# Substitutions in a minibinder against a nucleotidyl transferase domain

The target is a polymerase nucleotidyl transferase domain-containing protein from the Patescibacteria group, and the sequence used may represent just one domain.

Target sequence: MGKIRTIKIIKKYAEKLKKEKFPFSSVYFFGSRVKGTNHKDSDIDVAVISSKFKNHFGKNSLKLWELRRDIDYRIEPHGFTEKDFANNADPFAYEIRKTGIKVA

The binder is a 74-residue minibinder with this starting sequence: SLVDRLFLYYMSKVHRNKELSDMVLRLFKKYMDSPVKFAKALLKEFKKRGEKDLAKQAKIDLRAAKKEEAKANQ

Co-folded model of the target and the binder:
């Protein structure tokens, strides 16, 4: 039940990204809420894979944080380029790809 | 960049507090080109709001940012 509700929140966030014309190739749900080790105060960890993170990482990260404000303040967004997300030598990206749920 | 890392650090600490997170977002938007200006603004605002632990950390980060700026100008 918690996963279904969390996925619904992240889908709203992904739709907000689309509405605000922030391009992405995928959005992943990951972290404690996927693993079932969460509590009600746990963050909602979201990976946003986008070519926008090739440049101006800070500005684009700022946008991700701004856009969660009218969705859910538990959302903790993490930006990746497609290249960095596909990198098997990055244990963080690898874990997300292996254990996360692609929501969009 | 140093200013991006500071931004993400403070966001991780304050993101569940609407007022503080909105403040950090505003300051980063204004000062995203200068870790010194960003850390200085954070120190001022955390002190004003009585956020003693966050102000202490912002003071440390301001000192570190000034050191990095001086090193980069050599």
């Amino acid at each position: 039940m918690g996963k279904i509700r969390t996925i619904k929140i992240i889908k709203k966030y992904a739709e907000k990204l689309k509405k605000e014309k922030f391009p992405f190739s995928s959005v992943y749900f990951f972290g404690s809420r996927v693993k079932g080790t969460n509590h009600k105060d746990s963050d909602i960890d979201v990976a946003v894979i986008s070519s926008k993170f090739k440049n101006h990482f800070g500005k684009n990260s700022l946008k991700l944080w701004e856009l969660r404000r009218d969705i859910d303040y538990r959302i903790e967004p993490h930006g990746f380029t497609e290249k960095d997300f596909a990198n098997n030598a990055d244990p963080f990206a690898y874990e997300i790809r292996k254990t996360g749920i692609k929501v969009a | 960049s140093l200013v991006d890392r500071l931004f993400l650090y403070y966001m991780s600490k304050v993101h569940r507090n609407k007022e503080l997170s909105d403040m950090v977002l505003r300051l980063f938007k204004k000062y995203m080109d200068s870790p010194v200006k960003f850390a200085k603004a954070l120190l001022k605002e955390f002190k004003k709001r009585g956020e003693k632990d966050l102000a202490k950390q912002a003071k440390i980060d301001l000192r570190a940012a000034k050191k990095e700026e001086a090193k980069a100008n050599q």

The site centers on a helical stretch of the target that displays Phe57, Gly58, Leu62 and Trp65, followed by the charged Glu66, Arg68 and Arg69. Nearby, target loops carry Asp41, Asp43 and Tyr73, and a strand carries Glu76, Pro77 and His78. The binder meets this surface with its first two helices and the loop joining them.

All structures here are computational predictions, and each effect is calculated at the modelled interface, not measured. Every mutant is built on the best design so far and compared with it. Substituted residues always belong to the binder.

1. Ser21 to Tyr with Phe28 to Ser sends computed binding sharply down. In the binder's second helix, Ser21 only grazes target Arg68 and Tyr73, while Phe28 rests on target Gly58 and Leu62. The mutant cannot be placed reliably, so its contacts are unknown. Crowding at 21 or lost nonpolar surface at 28 could be responsible.

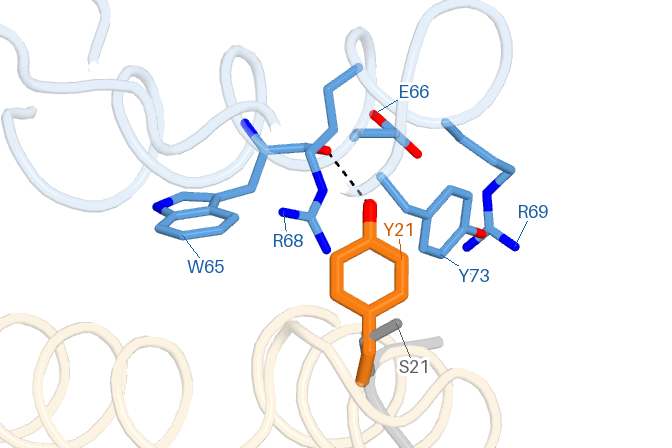
Ser21 to Tyr near target Arg68 and Tyr73, with the old side chain gray, the new one orange and target residues blue. In every panel, a dashed line is a polar contact in that particular model; the discussion ignores those that don't recur across predictions.

2. Arg16 to His with Phe28 to Ala is computed to be strongly unfavorable. In the connecting loop, histidine keeps a hydrogen bond to the target Asp41 backbone, but the salt bridge to target Asp43 becomes a hydrogen bond, and packing on target Asp41 and Arg74 disappears. Ala28 reaches target Leu62 but not Gly58. Both shorter side chains cover less of the target, which may explain the loss.

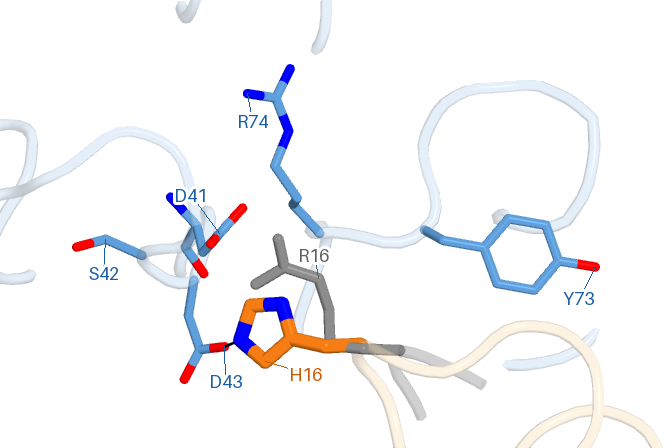
Arg16 to His beside target Asp41, Asp43 and Arg74.

3. With Asp4 to Glu, Phe7 to Asn and Leu25 to Phe, computed binding goes far down, and no dependable complex emerges. Asp4, in the first helix, had hydrogen bonded to the target Gly58 backbone. Phe7 had covered target Ser61, Leu62 and Trp65, and Leu25, in the second helix, target Leu62, Glu66 and Arg69. Small, polar asparagine seems a poor replacement on that largely nonpolar patch, though its effect is not isolated.

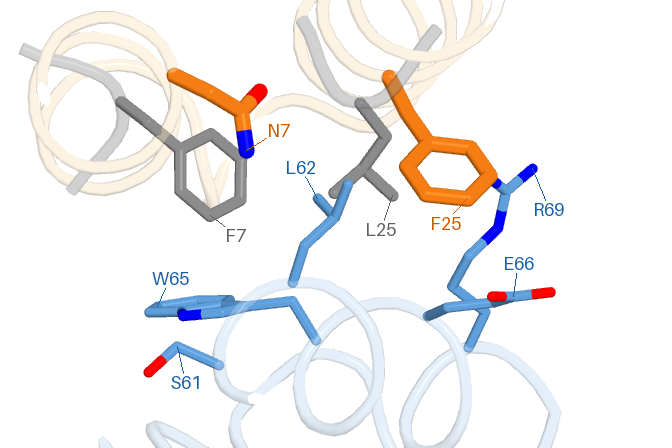
Leu25 to Phe and Phe7 to Asn around target Leu62, Trp65 and Arg69.

4. Leu8 to Ile, His15 to Leu and Met32 to Lys together are computed to be very unfavorable. Ile8 loses leucine's packing on target Phe57. In the loop, Leu15 keeps the backbone hydrogen bond to target Arg68 but cannot replace histidine's bond to target Asp43, and so sets a nonpolar group against acidic residues. Lys32 makes no lasting contact, and the salt bridge from binder Lys29 to target Glu66 is lost.

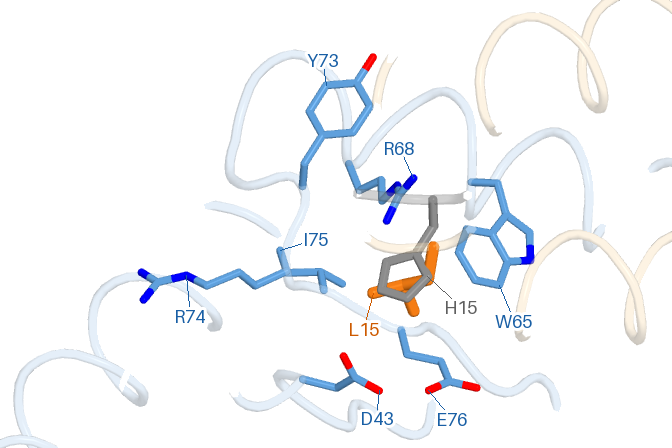
His15 to Leu among target Asp43, Trp65, Arg68 and Glu76.

5. Computed binding drops steeply for Leu25 to Tyr with Lys29 to Trp. Both original residues pack on target Leu62, and Lys29 also pairs with target Glu66. The mutant's position is uncertain, but tryptophan cannot form that salt bridge, and two large rings on neighboring helical turns may not fit.

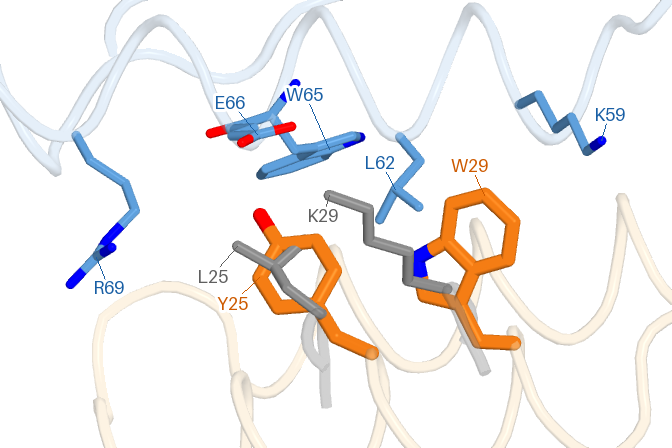
Leu25 to Tyr and Lys29 to Trp facing target Leu62 and Glu66.

6. Phe28 to Met with Lys29 to Arg is computed to be favorable, and this becomes the best design so far. Methionine covers target Gly58 and Leu62 as phenylalanine did, and arginine retains both the Leu62 packing and the Glu66 salt bridge. Binder Leu25 now also touches target Trp65. Each substitution preserves its position's chemistry, so the gain may reflect a subtly better fit.

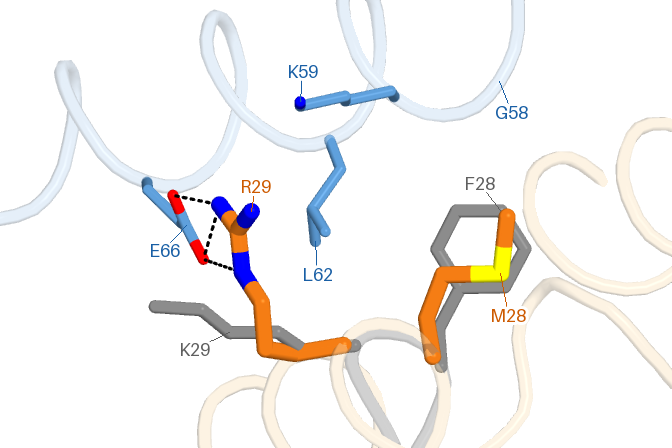
Lys29 to Arg and Phe28 to Met beside target Gly58, Leu62 and Glu66.

7. Ser12 to His with Asp22 to Met takes computed binding far down. His12, in the first helix, adds a hydrogen bond to target Glu76 where serine had no stable partner. In the second helix, however, Met22 forfeits aspartate's salt bridge to target Arg69 and hydrogen bond to target Tyr73. These losses probably outweigh the new bond.

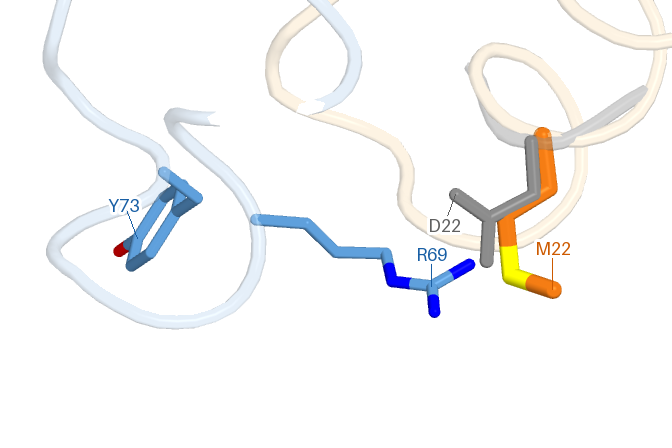
Asp22 to Met near target Arg69 and Tyr73.

8. The pair Phe7 to Trp and Arg16 to Glu is computed to be highly unfavorable and yields no trustworthy placement. Tryptophan may be too large for the space that Phe7 fills against target Leu62 and Trp65. Glutamate reverses the charge that paired with target Asp43, so repulsion is also plausible.

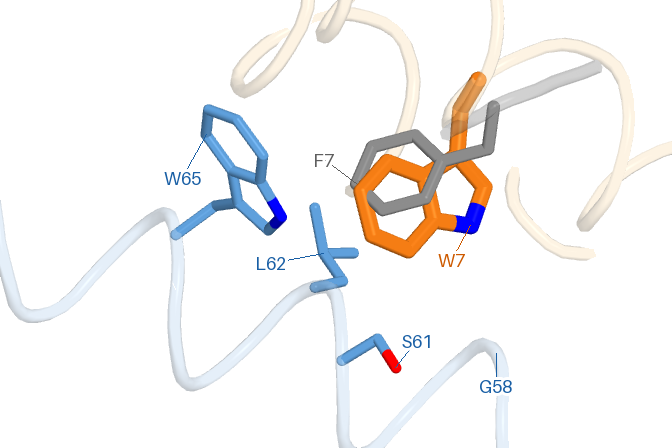
Phe7 to Trp against target Ser61, Leu62 and Trp65.

9. With Leu8 to Gln, His15 to Gly and Met28 to Phe, computed binding goes up, and the mutant is carried forward. Leu8 had only skimmed the target in the preceding model, whereas Gln8 packs on target Trp65 and hydrogen bonds to it, to His78 and to the Pro77 backbone. Gly15 gives up histidine's contacts but keeps the backbone bond to target Arg68, and binder Arg16 gains a salt bridge to target Asp41. The restored Phe28 covers the same residues as methionine, while binder Asp4 shifts from target Gly58 to Phe57. Glutamine's polar bonds are a likely contributor, though the credit is shared.

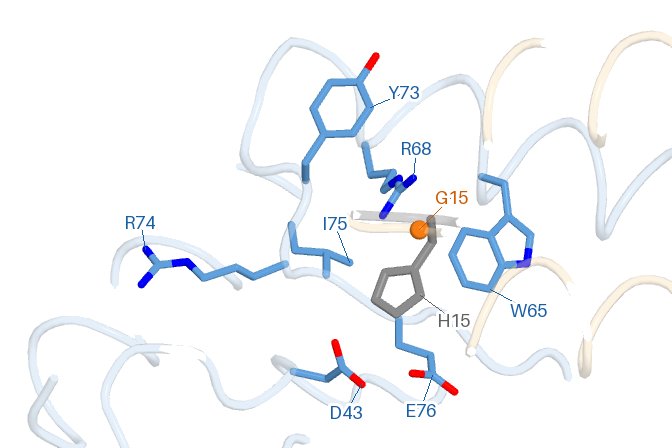
His15 to Gly near target Asp43, Trp65 and Arg68.

10. Gly15 to Arg with Arg16 to Leu is computed to be unfavorable. Arg15 takes over the salt bridge to target Asp43 and the hydrogen bond to the target Asp41 backbone, but Leu16 only packs on target Arg74. Moving the positive charge along the loop leaves the Asp41 salt bridge unreplaced, which may account for the decline.

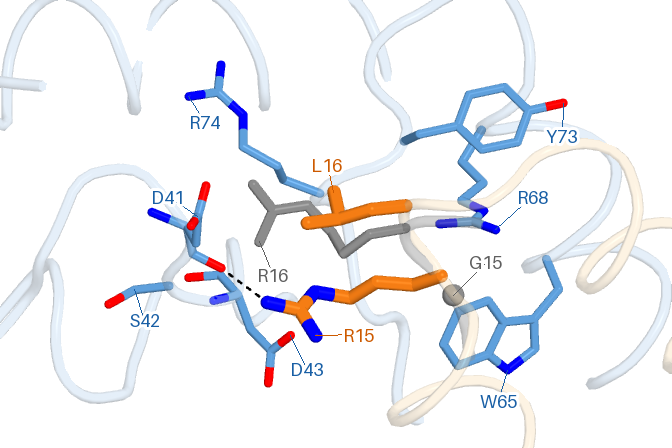
Arg16 to Leu and Gly15 to Arg beside target Asp41, Asp43 and Arg74.

11. For Arg16 to Glu, Lys18 to Phe and Phe28 to Tyr, computed binding falls a long way. No convincing complex is predicted. Glutamate again puts a negative charge where arginine paired with target aspartates. The mutant also replaces the flexible lysine lying on target Tyr73 with a rigid ring and adds a hydroxyl near target Gly58 and Leu62, so the cause is ambiguous.

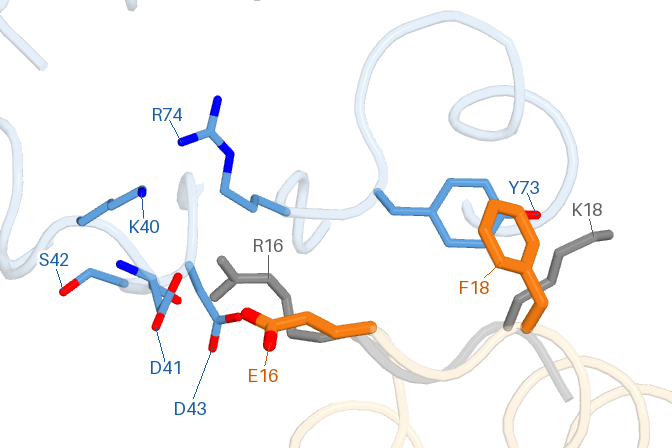
Arg16 to Glu and Lys18 to Phe near target Asp41, Asp43 and Tyr73.

12. Met11 to Phe with Lys18 to Trp is computed to be strongly unfavorable, leaving the binding arrangement unresolved. Met11, in the first helix, had packed on target Trp65, and Lys18, in the second, on target Tyr73. Aromatic rings can stack well, but these positions may lack the room.

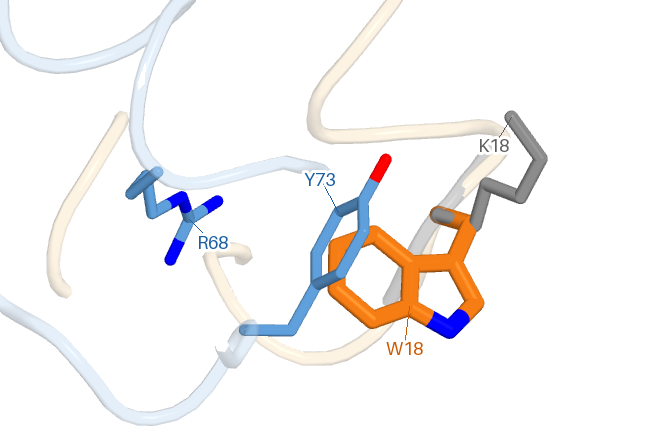
Lys18 to Trp near target Arg68 and Tyr73, with the mutant overlaid on the earlier design's pose.

13. Leu25 to Phe with Met32 to Phe also drives computed binding far down, without a reliable model of the complex. Leu25 had rested on target Leu62, and Met32, just past the second helix, on target Lys59. Every mutant with an aromatic residue at 25 has fared this way, suggesting limited space, although each carried other changes.

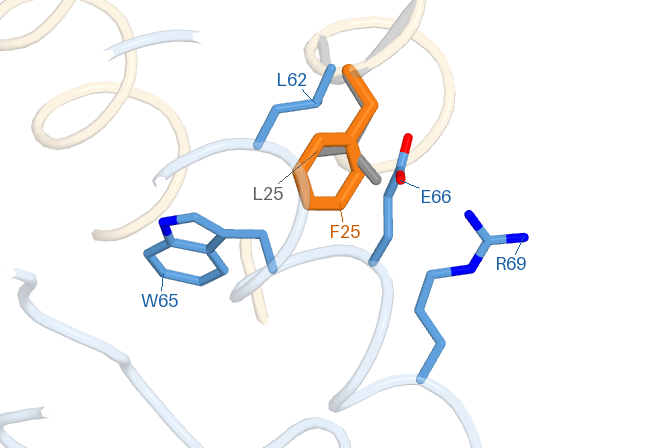
Leu25 to Phe near target Leu62 and Trp65, with the mutant overlaid on the earlier design's pose.

14. Tyr10 to Ile with Met11 to Ala raises computed binding, giving a new best design so far. Neither residue at 10 makes lasting target contact, and Ala11 still packs on target Trp65. Elsewhere, binder Ser12 gains a hydrogen bond to target Glu76, and binder Ser21 gains one to target Arg68. Binder Arg16 now packs on target Tyr73 but loses its bond to the Asp41 backbone. The smaller residue at 11 may let its neighbors settle closer, though an indirect effect of Ile10 remains possible.

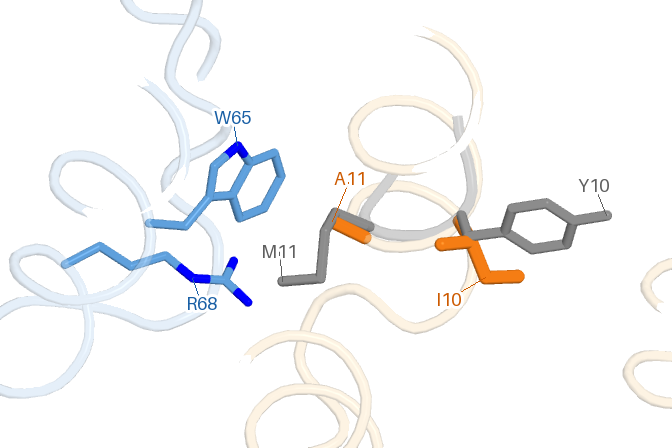
Met11 to Ala and Tyr10 to Ile near target Trp65 and Arg68.

15. Asp4 to Val with Ser21 to Gln is computed to be very unfavorable. Local contacts do not explain this: Val4 still packs on target Phe57, and Gln21 still engages target Arg68 and Tyr73. However, the hydrogen bonds from binder Gln8 to target Trp65 and from the binder Gly15 backbone to target Arg68 disappear. The longer residue at 21 perhaps displaces the surrounding interface.

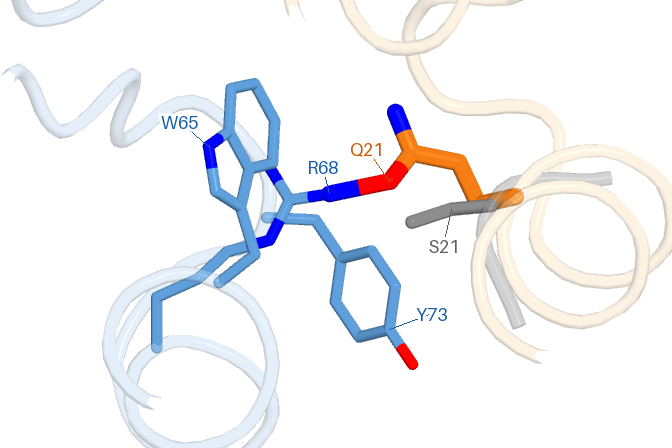
Ser21 to Gln beside target Trp65, Arg68 and Tyr73.

16. Computed binding goes sharply down with Gln8 to Pro, Ala11 to Thr and Arg16 to Gln, and the binder finds no credible placement. Proline cannot make glutamine's hydrogen bonds and tends to break helices. Threonine adds a branched group against target Trp65, and Gln16 lacks the charge that paired with target Asp41. Any of these could contribute.

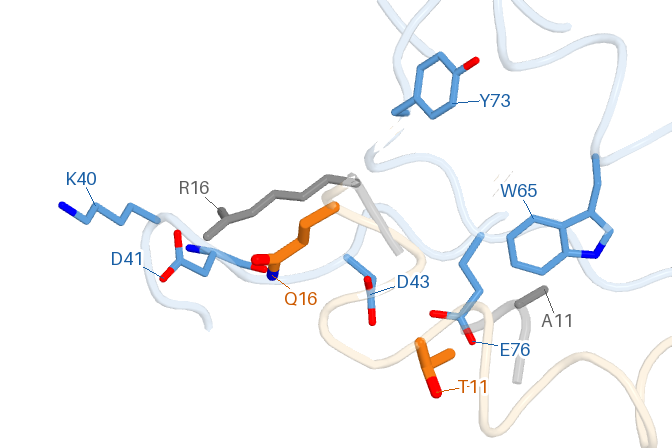
Arg16 to Gln and Ala11 to Thr near target Asp41, Trp65 and Tyr73, with the mutant overlaid on the earlier design's pose.

17. Arg16 to Thr, Leu25 to Glu and Glu51 to Gln leave computed binding about level, and the mutant is not carried forward. Thr16 packs on target Tyr73 and Arg74 but loses the Asp41 salt bridge. Glu25 keeps the packing on target Leu62 and Trp65 and adds salt bridges to target Arg68 and Arg69. Position 51, in a loop, has no steady target contact with either residue. Gains at 25 may offset losses at 16.

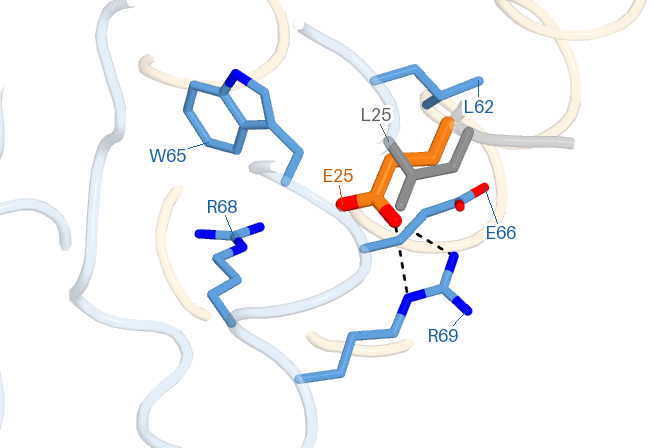
Leu25 to Glu among target Leu62, Trp65, Arg68 and Arg69.

The best design overall is mutant 14, which differs from the start by Leu8 to Gln, Tyr10 to Ile, Met11 to Ala, His15 to Gly and Lys29 to Arg. Its interface is predicted with confidence, and its computed binding is far above that of the starting design.

Final sequence: SLVDRLFQYIASKVGRNKELSDMVLRLFRKYMDSPVKFAKALLKEFKKRGEKDLAKQAKIDLRAAKKEEAKANQ

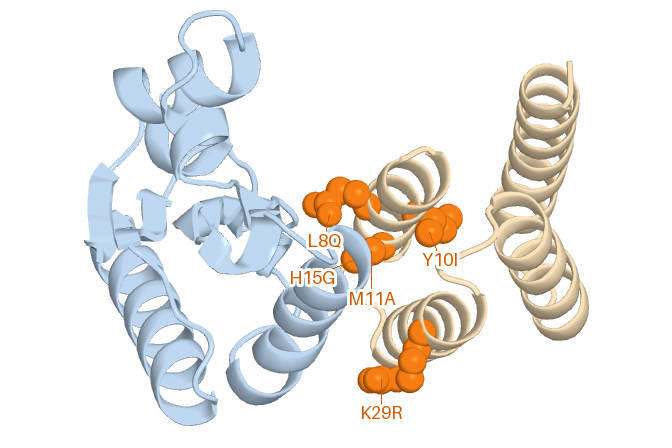
The whole final complex, with the target pale blue, the binder pale orange and side chains that differ from the start as orange spheres.

The predictions favor a binder that covers target Gly58, Leu62 and Trp65 with well-fitted nonpolar groups: phenylalanine at 7, alanine at 11, leucine at 25, and phenylalanine or methionine at 28. Around this patch they favor matched polar partners. Binder Gln8 bonds to target Trp65 and Pro77, Ser12 to target Glu76, and Ser21 and the Gly15 backbone to target Arg68. Binder Arg16, Asp22 and Arg29 pair with target Asp41, Arg69 and Glu66, respectively. Arg16 appears replaceable in at least one setting, with threonine there and glutamate at 25.

The predictions disfavor new aromatic bulk at 11, 18, 21 or 25, a very small residue at 28, a negative charge at 16 and loss of the acid at 22. Because every mutant combines substitutions, these preferences for single positions remain inferences.